Nanobody mutations against a galectin

Target galectin: MAGSSVVLHKSPLPEGVRVGNVMRIRGVVPDNAGRFFVNLLCSEGPEAEYALHFNPRLDRSEVVFNTMEQGRWGREERGQGIPFQRGQPFDVLIITTEDGFKAVVGDSEYYHFRHRIPPANVRLLEVGGDLQLDSVKVF

Starting nanobody, numbered sequentially along the chain: EVQLVESGGGLVQPGRSLTLSCAASGFTGIFEFVGWYRQAPGKQRELVAAIHKSYLYYADSVKGRFTISRDNAKNSIYLQMNSLRPEDTALYYCAAIPDFDLDIRYWGQGTQVTVSS

The two are predicted to dock like this:
Amino acid sequence: MAGSSVVLHKSPLPEGVRVGNVMRIRGVVPDNAGRFFVNLLCSEGPEAEYALHFNPRLDRSEVVFNTMEQGRWGREERGQGIPFQRGQPFDVLIITTEDGFKAVVGDSEYYHFRHRIPPANVRLLEVGGDLQLDSVKVF
Amino acid sequence: EVQLVESGGGLVQPGRSLTLSCAASGFTGIFEFVGWYRQAPGKQRELVAAIHKSYLYYADSVKGRFTISRDNAKNSIYLQMNSLRPEDTALYYCAAIPDFDLDIRYWGQGTQVTVSS
Repeated sequence: MAGSSVVLHKSPLPEGVRVGNVMRIRGVVPDNAGRFFVNLLCSEGPEAEYALHFNPRLDRSEVVFNTMEQGRWGREERGQGIPFQRGQPFDVLIITTEDGFKAVVGDSEYYHFRHRIPPANVRLLEVGGDLQLDSVKVF
Repeated sequence: EVQLVESGGGLVQPGRSLTLSCAASGFTGIFEFVGWYRQAPGKQRELVAAIHKSYLYYADSVKGRFTISRDNAKNSIYLQMNSLRPEDTALYYCAAIPDFDLDIRYWGQGTQVTVSS
């Protein structure tokens, strides 16, 4: 089973996420990676809503963006191609704008996921799954 | 010791231009992320423009009017602000994050920009 549920890092965000906040995630995609994720959660616990589920899937060559509300996944959105490669390092920015979250991979904008849940409701940043995590910063 | 010093602020009329400068000293490497932030009275600080590697970011409120640039030889970061509006009134400060120490973030002291008649 791909390690899609293993949480490697948690950062509390007690004041939520506001326009101009940047989340930077650096790491390496393992040679045998299935999937990893970056989640922005509105609470802790099994009923938490996700303002963002950012889910690179090496096993299907796709990157999925979604929300979870009231225990249900919303409509999946996908970027064009997959800017991650097994065995390679990555550097991701997630920039909060008025309209959504901009995902920048390396030095190129990859996708703009429009807000479905107010970013001010976010309380937790989680990173996990199949990755070797080097750093997580919020600034 | 790394220091960031902003300059170029002032009082200007709407529609005019200003160039802000941020000079870095005490640092011998490259900042991988550099940005200009602003904080208006009674508001939260917001990111206005940034350079991350070769990627350029601008807040929607300033696109087409502001340009961020850098001169690595002078260890300086600039913000060209054109067509200024009263809502651009704020304390502007630069920020930088070195490429080799992700836990260190440097801020300047700020330079005031006031746009009014």

None of these binders was made or tested, so all structures and binding effects are predictions.

1. The first candidate combined S54K and Y57R in the binder's CDR2. S54 had hydrogen-bonded to target D107, and Y57 had rested against target I95. The result was a far poorer predicted binder and was dropped. With no reliable pose, the loss could not be assigned to either mutation.

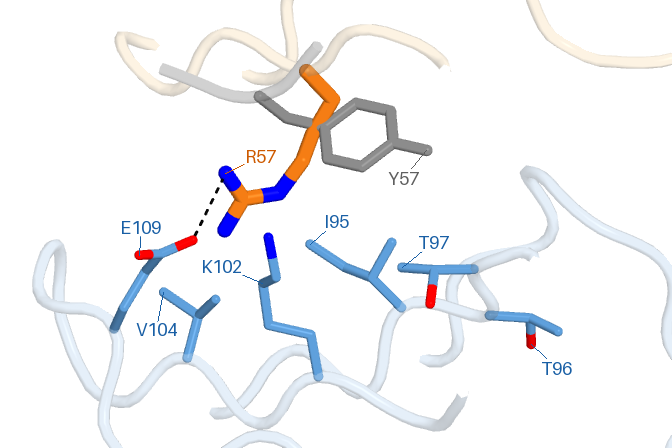
Y57R near target I95, T97 and K102, with the old side chain gray, the new one orange and target residues blue. Each close-up shows one of several predicted models, with close polar atoms joined by dashes; the discussion ignores those that don't recur across predictions.

2. K53N in CDR2 came with I97W in CDR3. K53 had formed a salt bridge with target D91, while I97 had leaned on target F139. This candidate ranked far worse and could not be placed with confidence. Losing the charge pair, crowding F139, or both may have been responsible.

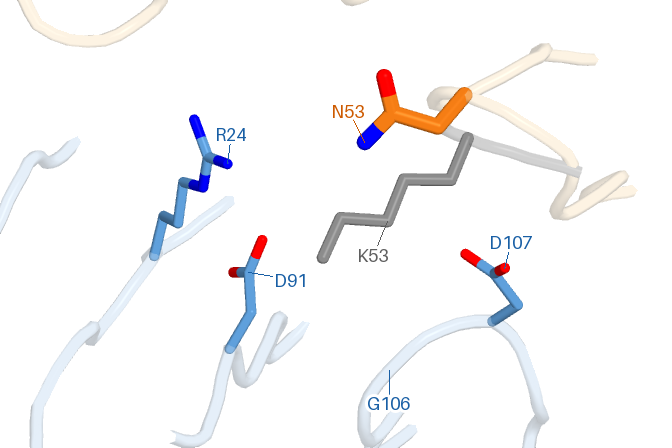
K53N beside target R24, D91 and D107.

3. F33I and S54Y replaced a CDR1 ring that lay against target F139 and the serine bonded to target D107. By the model, the candidate was much less likely to bind. No dependable pose emerged to show which mutation mattered.

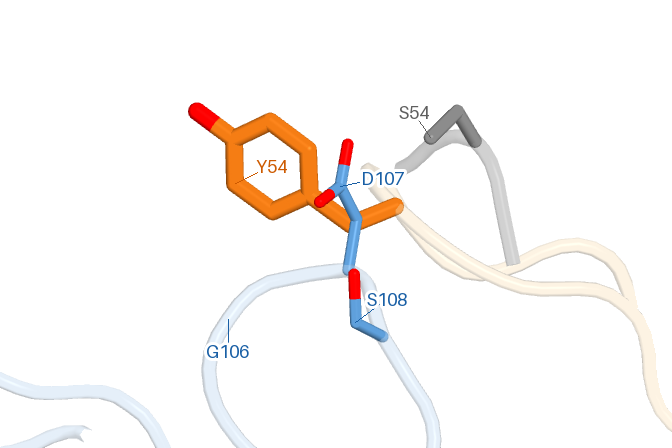
S54Y overlaid on the earlier pose, near target G106, D107 and S108.

4. E32Y in CDR1 was paired with D99E in CDR3. E32 had made a salt bridge with target R24 but sat near the similarly charged target D91, and binder D99 had no steady contact. The modelled interface improved, making this the running best. Y32 packed against R24 and D91 and hydrogen-bonded to the latter, while E99 grazed target R26. The pose shifted: binder F33 moved from target F139 to V22 and L93, and binder Y37 bonded to the backbone of target G20. Relief of charge repulsion may have helped, though neither mutation was isolated.

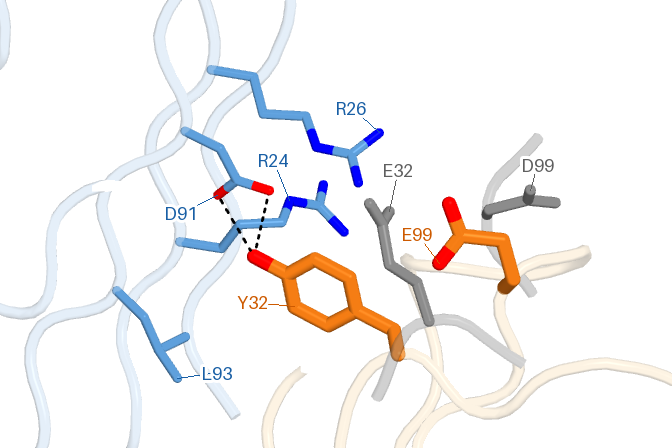
E32Y and D99E with target R24, R26, D91 and L93.

5. L102A and D103G trimmed adjacent CDR3 side chains. The L102 backbone had bonded to target R24, and D103 had made a salt bridge with R24 and a backbone hydrogen bond to target K137. The pair was predicted to be very damaging. The pose became uncertain, perhaps because an acid was removed from a basic patch or because glycine loosened the loop.

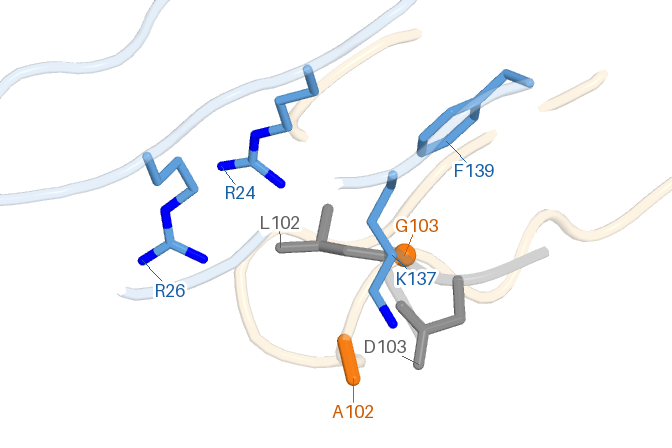
L102A and D103G near target R24, R26 and K137.

6. This candidate carried Y32M, S54D, Y57R and R105D. On the target, the binder's Y32 had touched R24 and D91, its S54 had bonded to D107, its Y57 had lain against T97 and K102, and its R105 had bonded to the G20 and F139 backbones. The candidate ranked far worse, with no trustworthy pose. An acid beside D107 could have been repelled, but any of the mutations might have contributed.

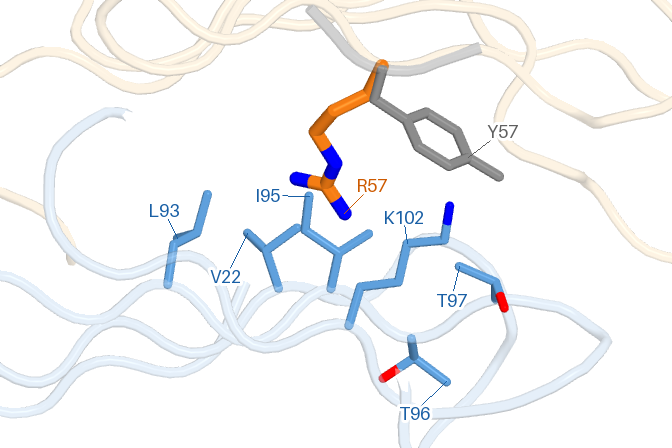
Y57R overlaid on the earlier pose, near target I95, T97 and K102.

7. Y32S removed the ring that had packed against target R24 and D91. The modelled interface deteriorated. S32 hydrogen-bonded to R24, but binder Y37 lost its hold on target G20. The new bond apparently did not make up for the lost packing.

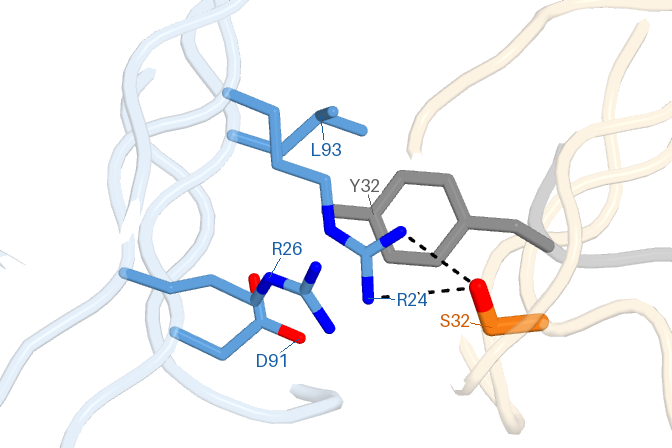
Y32S among target R24, R26, D91 and L93.

8. F31P in CDR1 accompanied L102R, D103E and I104V in CDR3. F31 had no steady contact, L102 and D103 had engaged target R24, D103 had also bonded to target K137, and I104 had brushed target F139. This was a better predicted binder, and all four mutations were carried forward. E103 kept the R24 salt bridge and packed against K137, P31 and R102 made no lasting contact, and binder V104 still only brushed F139. Such similar contacts did not explain the gain.

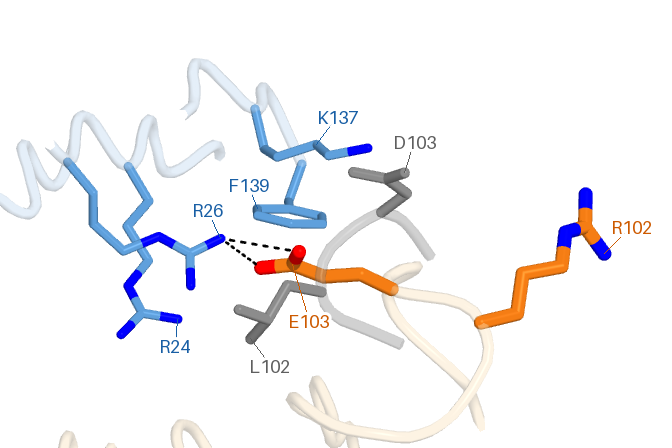
D103E and L102R with target R24, R26, K137 and F139.

9. E103L put a hydrophobic side chain in place of the acid that had paired with target R24 and touched target K137. Predicted binding became far less likely, and no pose was convincing. This single mutation suggested that the basic patch needed a negative partner here.

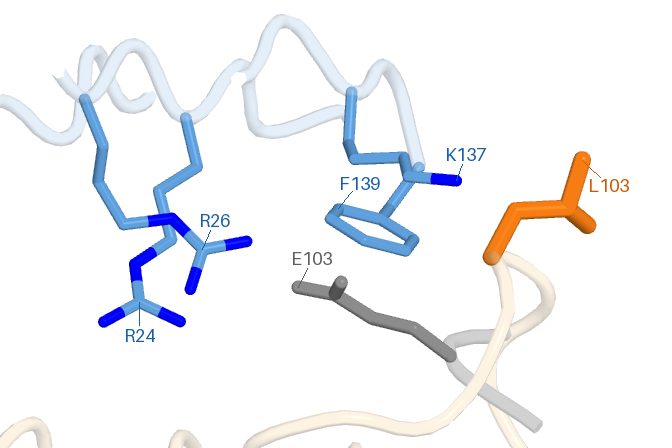
E103L overlaid on the earlier pose, near target R24, R26 and K137.

10. Y32N and V104T altered binder residues that had, respectively, rested on target R24 and grazed target F139. The pair was predicted to be tolerated, ranking about the same, so the running best stayed. N32 barely reached R24, and T104 skimmed target K137, V138 and F139. The pose shifted, returning binder F33 to F139 and bringing framework Q44 and L47 against target R18 and G20, which may have offset the missing ring.

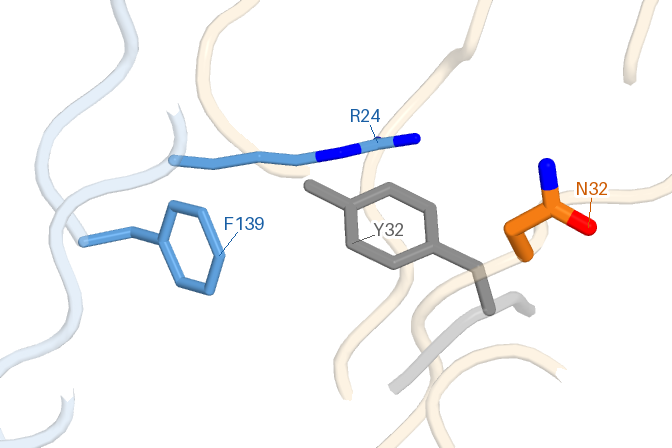
Y32N beside target R24 and F139.

11. I97W, now alone, enlarged the binder residue lying against target F139. It ranked far worse and yielded no reliable pose. Tryptophan was probably too bulky here, which could also account for candidate 2.

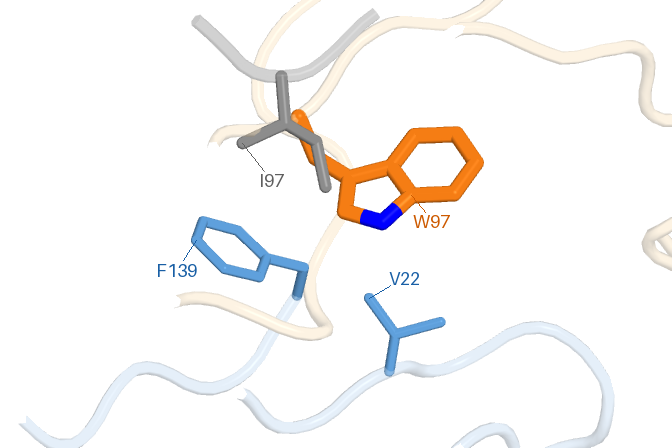
I97W overlaid on the earlier pose, near target V22 and F139.

12. Y55K and V104F were made together in the binder. Y55 had packed against target V104, D107 and E109 and hydrogen-bonded to E109, while the binder's own V104 had only light contact with target F139. The combination was predicted to be severely damaging. Without a credible pose, the cause remained open, though losing the tyrosine's packing was plausible.

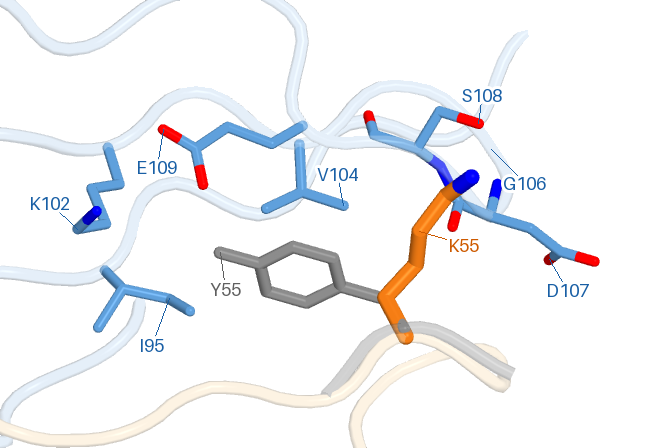
Y55K overlaid on the earlier pose, near target V104, D107 and E109.

13. K53G removed the side chain that had paired with target D91 and lain along target D107. The candidate was a poorer predicted binder. G53 scarcely touched D107, and contacts from binder F33 to target L93 and from binder E99 to target R26 disappeared. The lysine's salt bridge probably helped seat the binder.

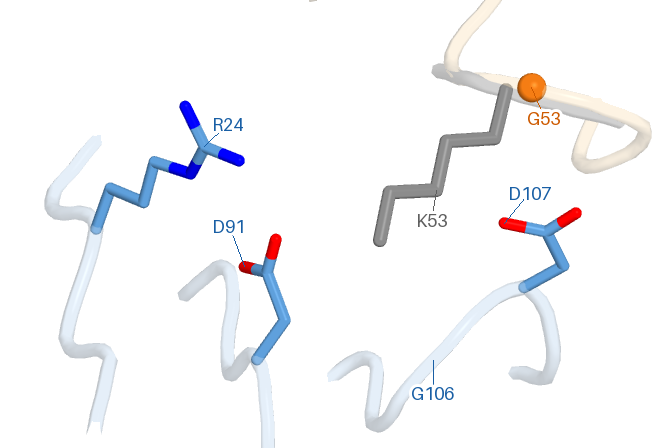
K53G with target R24, D91, G106 and D107.

14. Y55W placed a larger aromatic where tyrosine had covered target V104, D107 and E109. The modelled interface deteriorated sharply. W55 packed against target I95, V104, S108 and E109 but lacked the hydrogen bond to E109, and binder F33 left target L93. The site seemed to favor tyrosine's size and hydroxyl over extra surface.

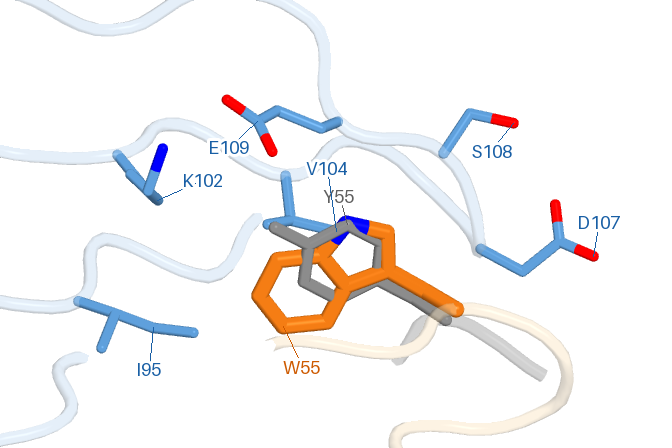
Y55W among target I95, V104, S108 and E109.

15. R105I replaced the CDR3 arginine that had bonded to the target G20 backbone and touched target F139. By the model, binding was less likely. I105 kept the F139 contact but could not supply the hydrogen bond. Binder Y37 also lost its bond to G20, and binder F33 moved from target V22 and L93 to F139, suggesting that arginine had steadied the pose.

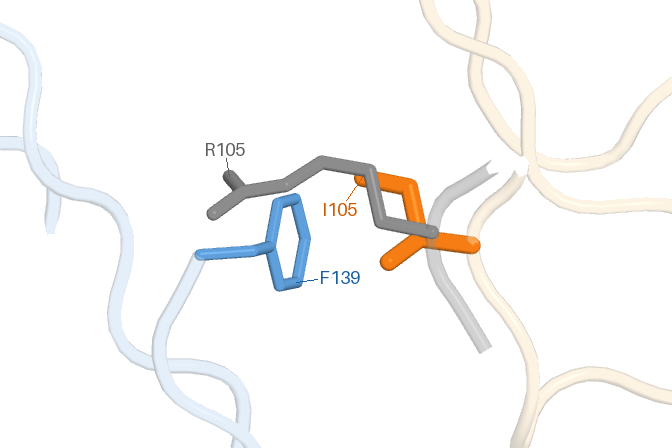
R105I beside target F139, with the old binder overlaid on the new pose.

16. Y32F removed the hydroxyl from a ring that, in the running best, packed only against target R24. It was predicted to be advantageous and was kept. F32 touched both R24 and target F139, although binder E103 lost its R24 salt bridge and binder R105 left F139. Since the tyrosine no longer bonded to target D91, its hydroxyl was probably dispensable, and a less polar ring may have suited F139 better.

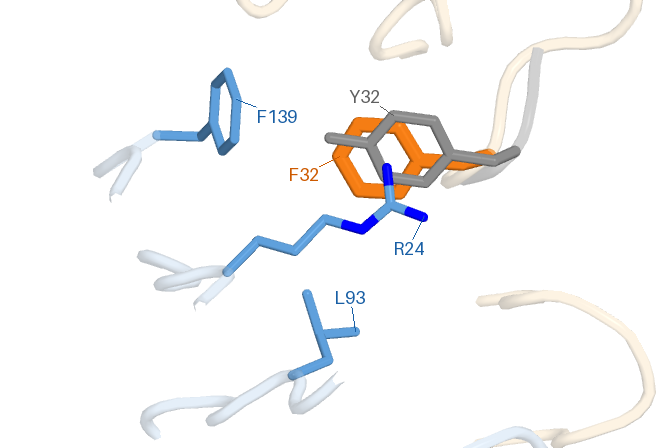
Y32F with target R24, L93 and F139.

Candidate 16 was the best overall. With F31P, E32F, D99E, L102R, D103E and I104V, it ranked far better than the start and had a confidently predicted interface.

Final nanobody: EVQLVESGGGLVQPGRSLTLSCAASGFTGIPFFVGWYRQAPGKQRELVAAIHKSYLYYADSVKGRFTISRDNAKNSIYLQMNSLRPEDTALYYCAAIPEFDREVRYWGQGTQVTVSS

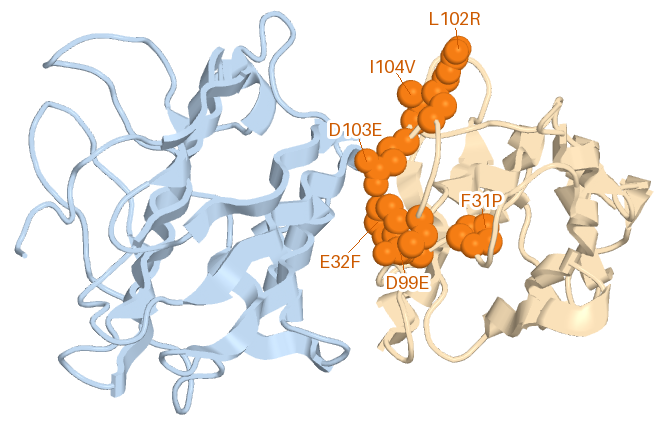
The final complex, with the target pale blue, the binder pale orange and side chains that differ from the start as orange spheres.

Against this target, the predictions favored phenylalanine at binder position 32, lying on target R24 and F139, although asparagine was tolerated alongside V104T. They also favored CDR3 acids facing the basic patch: binder E99 paired with target R24 and R26, and binder E103, the better supported of the two, with target R26 and K137. Single mutations further supported lysine at 53 for target D91, tyrosine at 55 for target V104 and E109, isoleucine at 97 for target F139, and arginine at 105 for the target G20 backbone. Binder F33, Y37, S54 and Y57 added packing or hydrogen bonds but were never varied alone. The predictions disfavored tryptophan at 55 or 97, serine at 32, glycine at 53, and hydrophobic replacements for the charges at 103 and 105.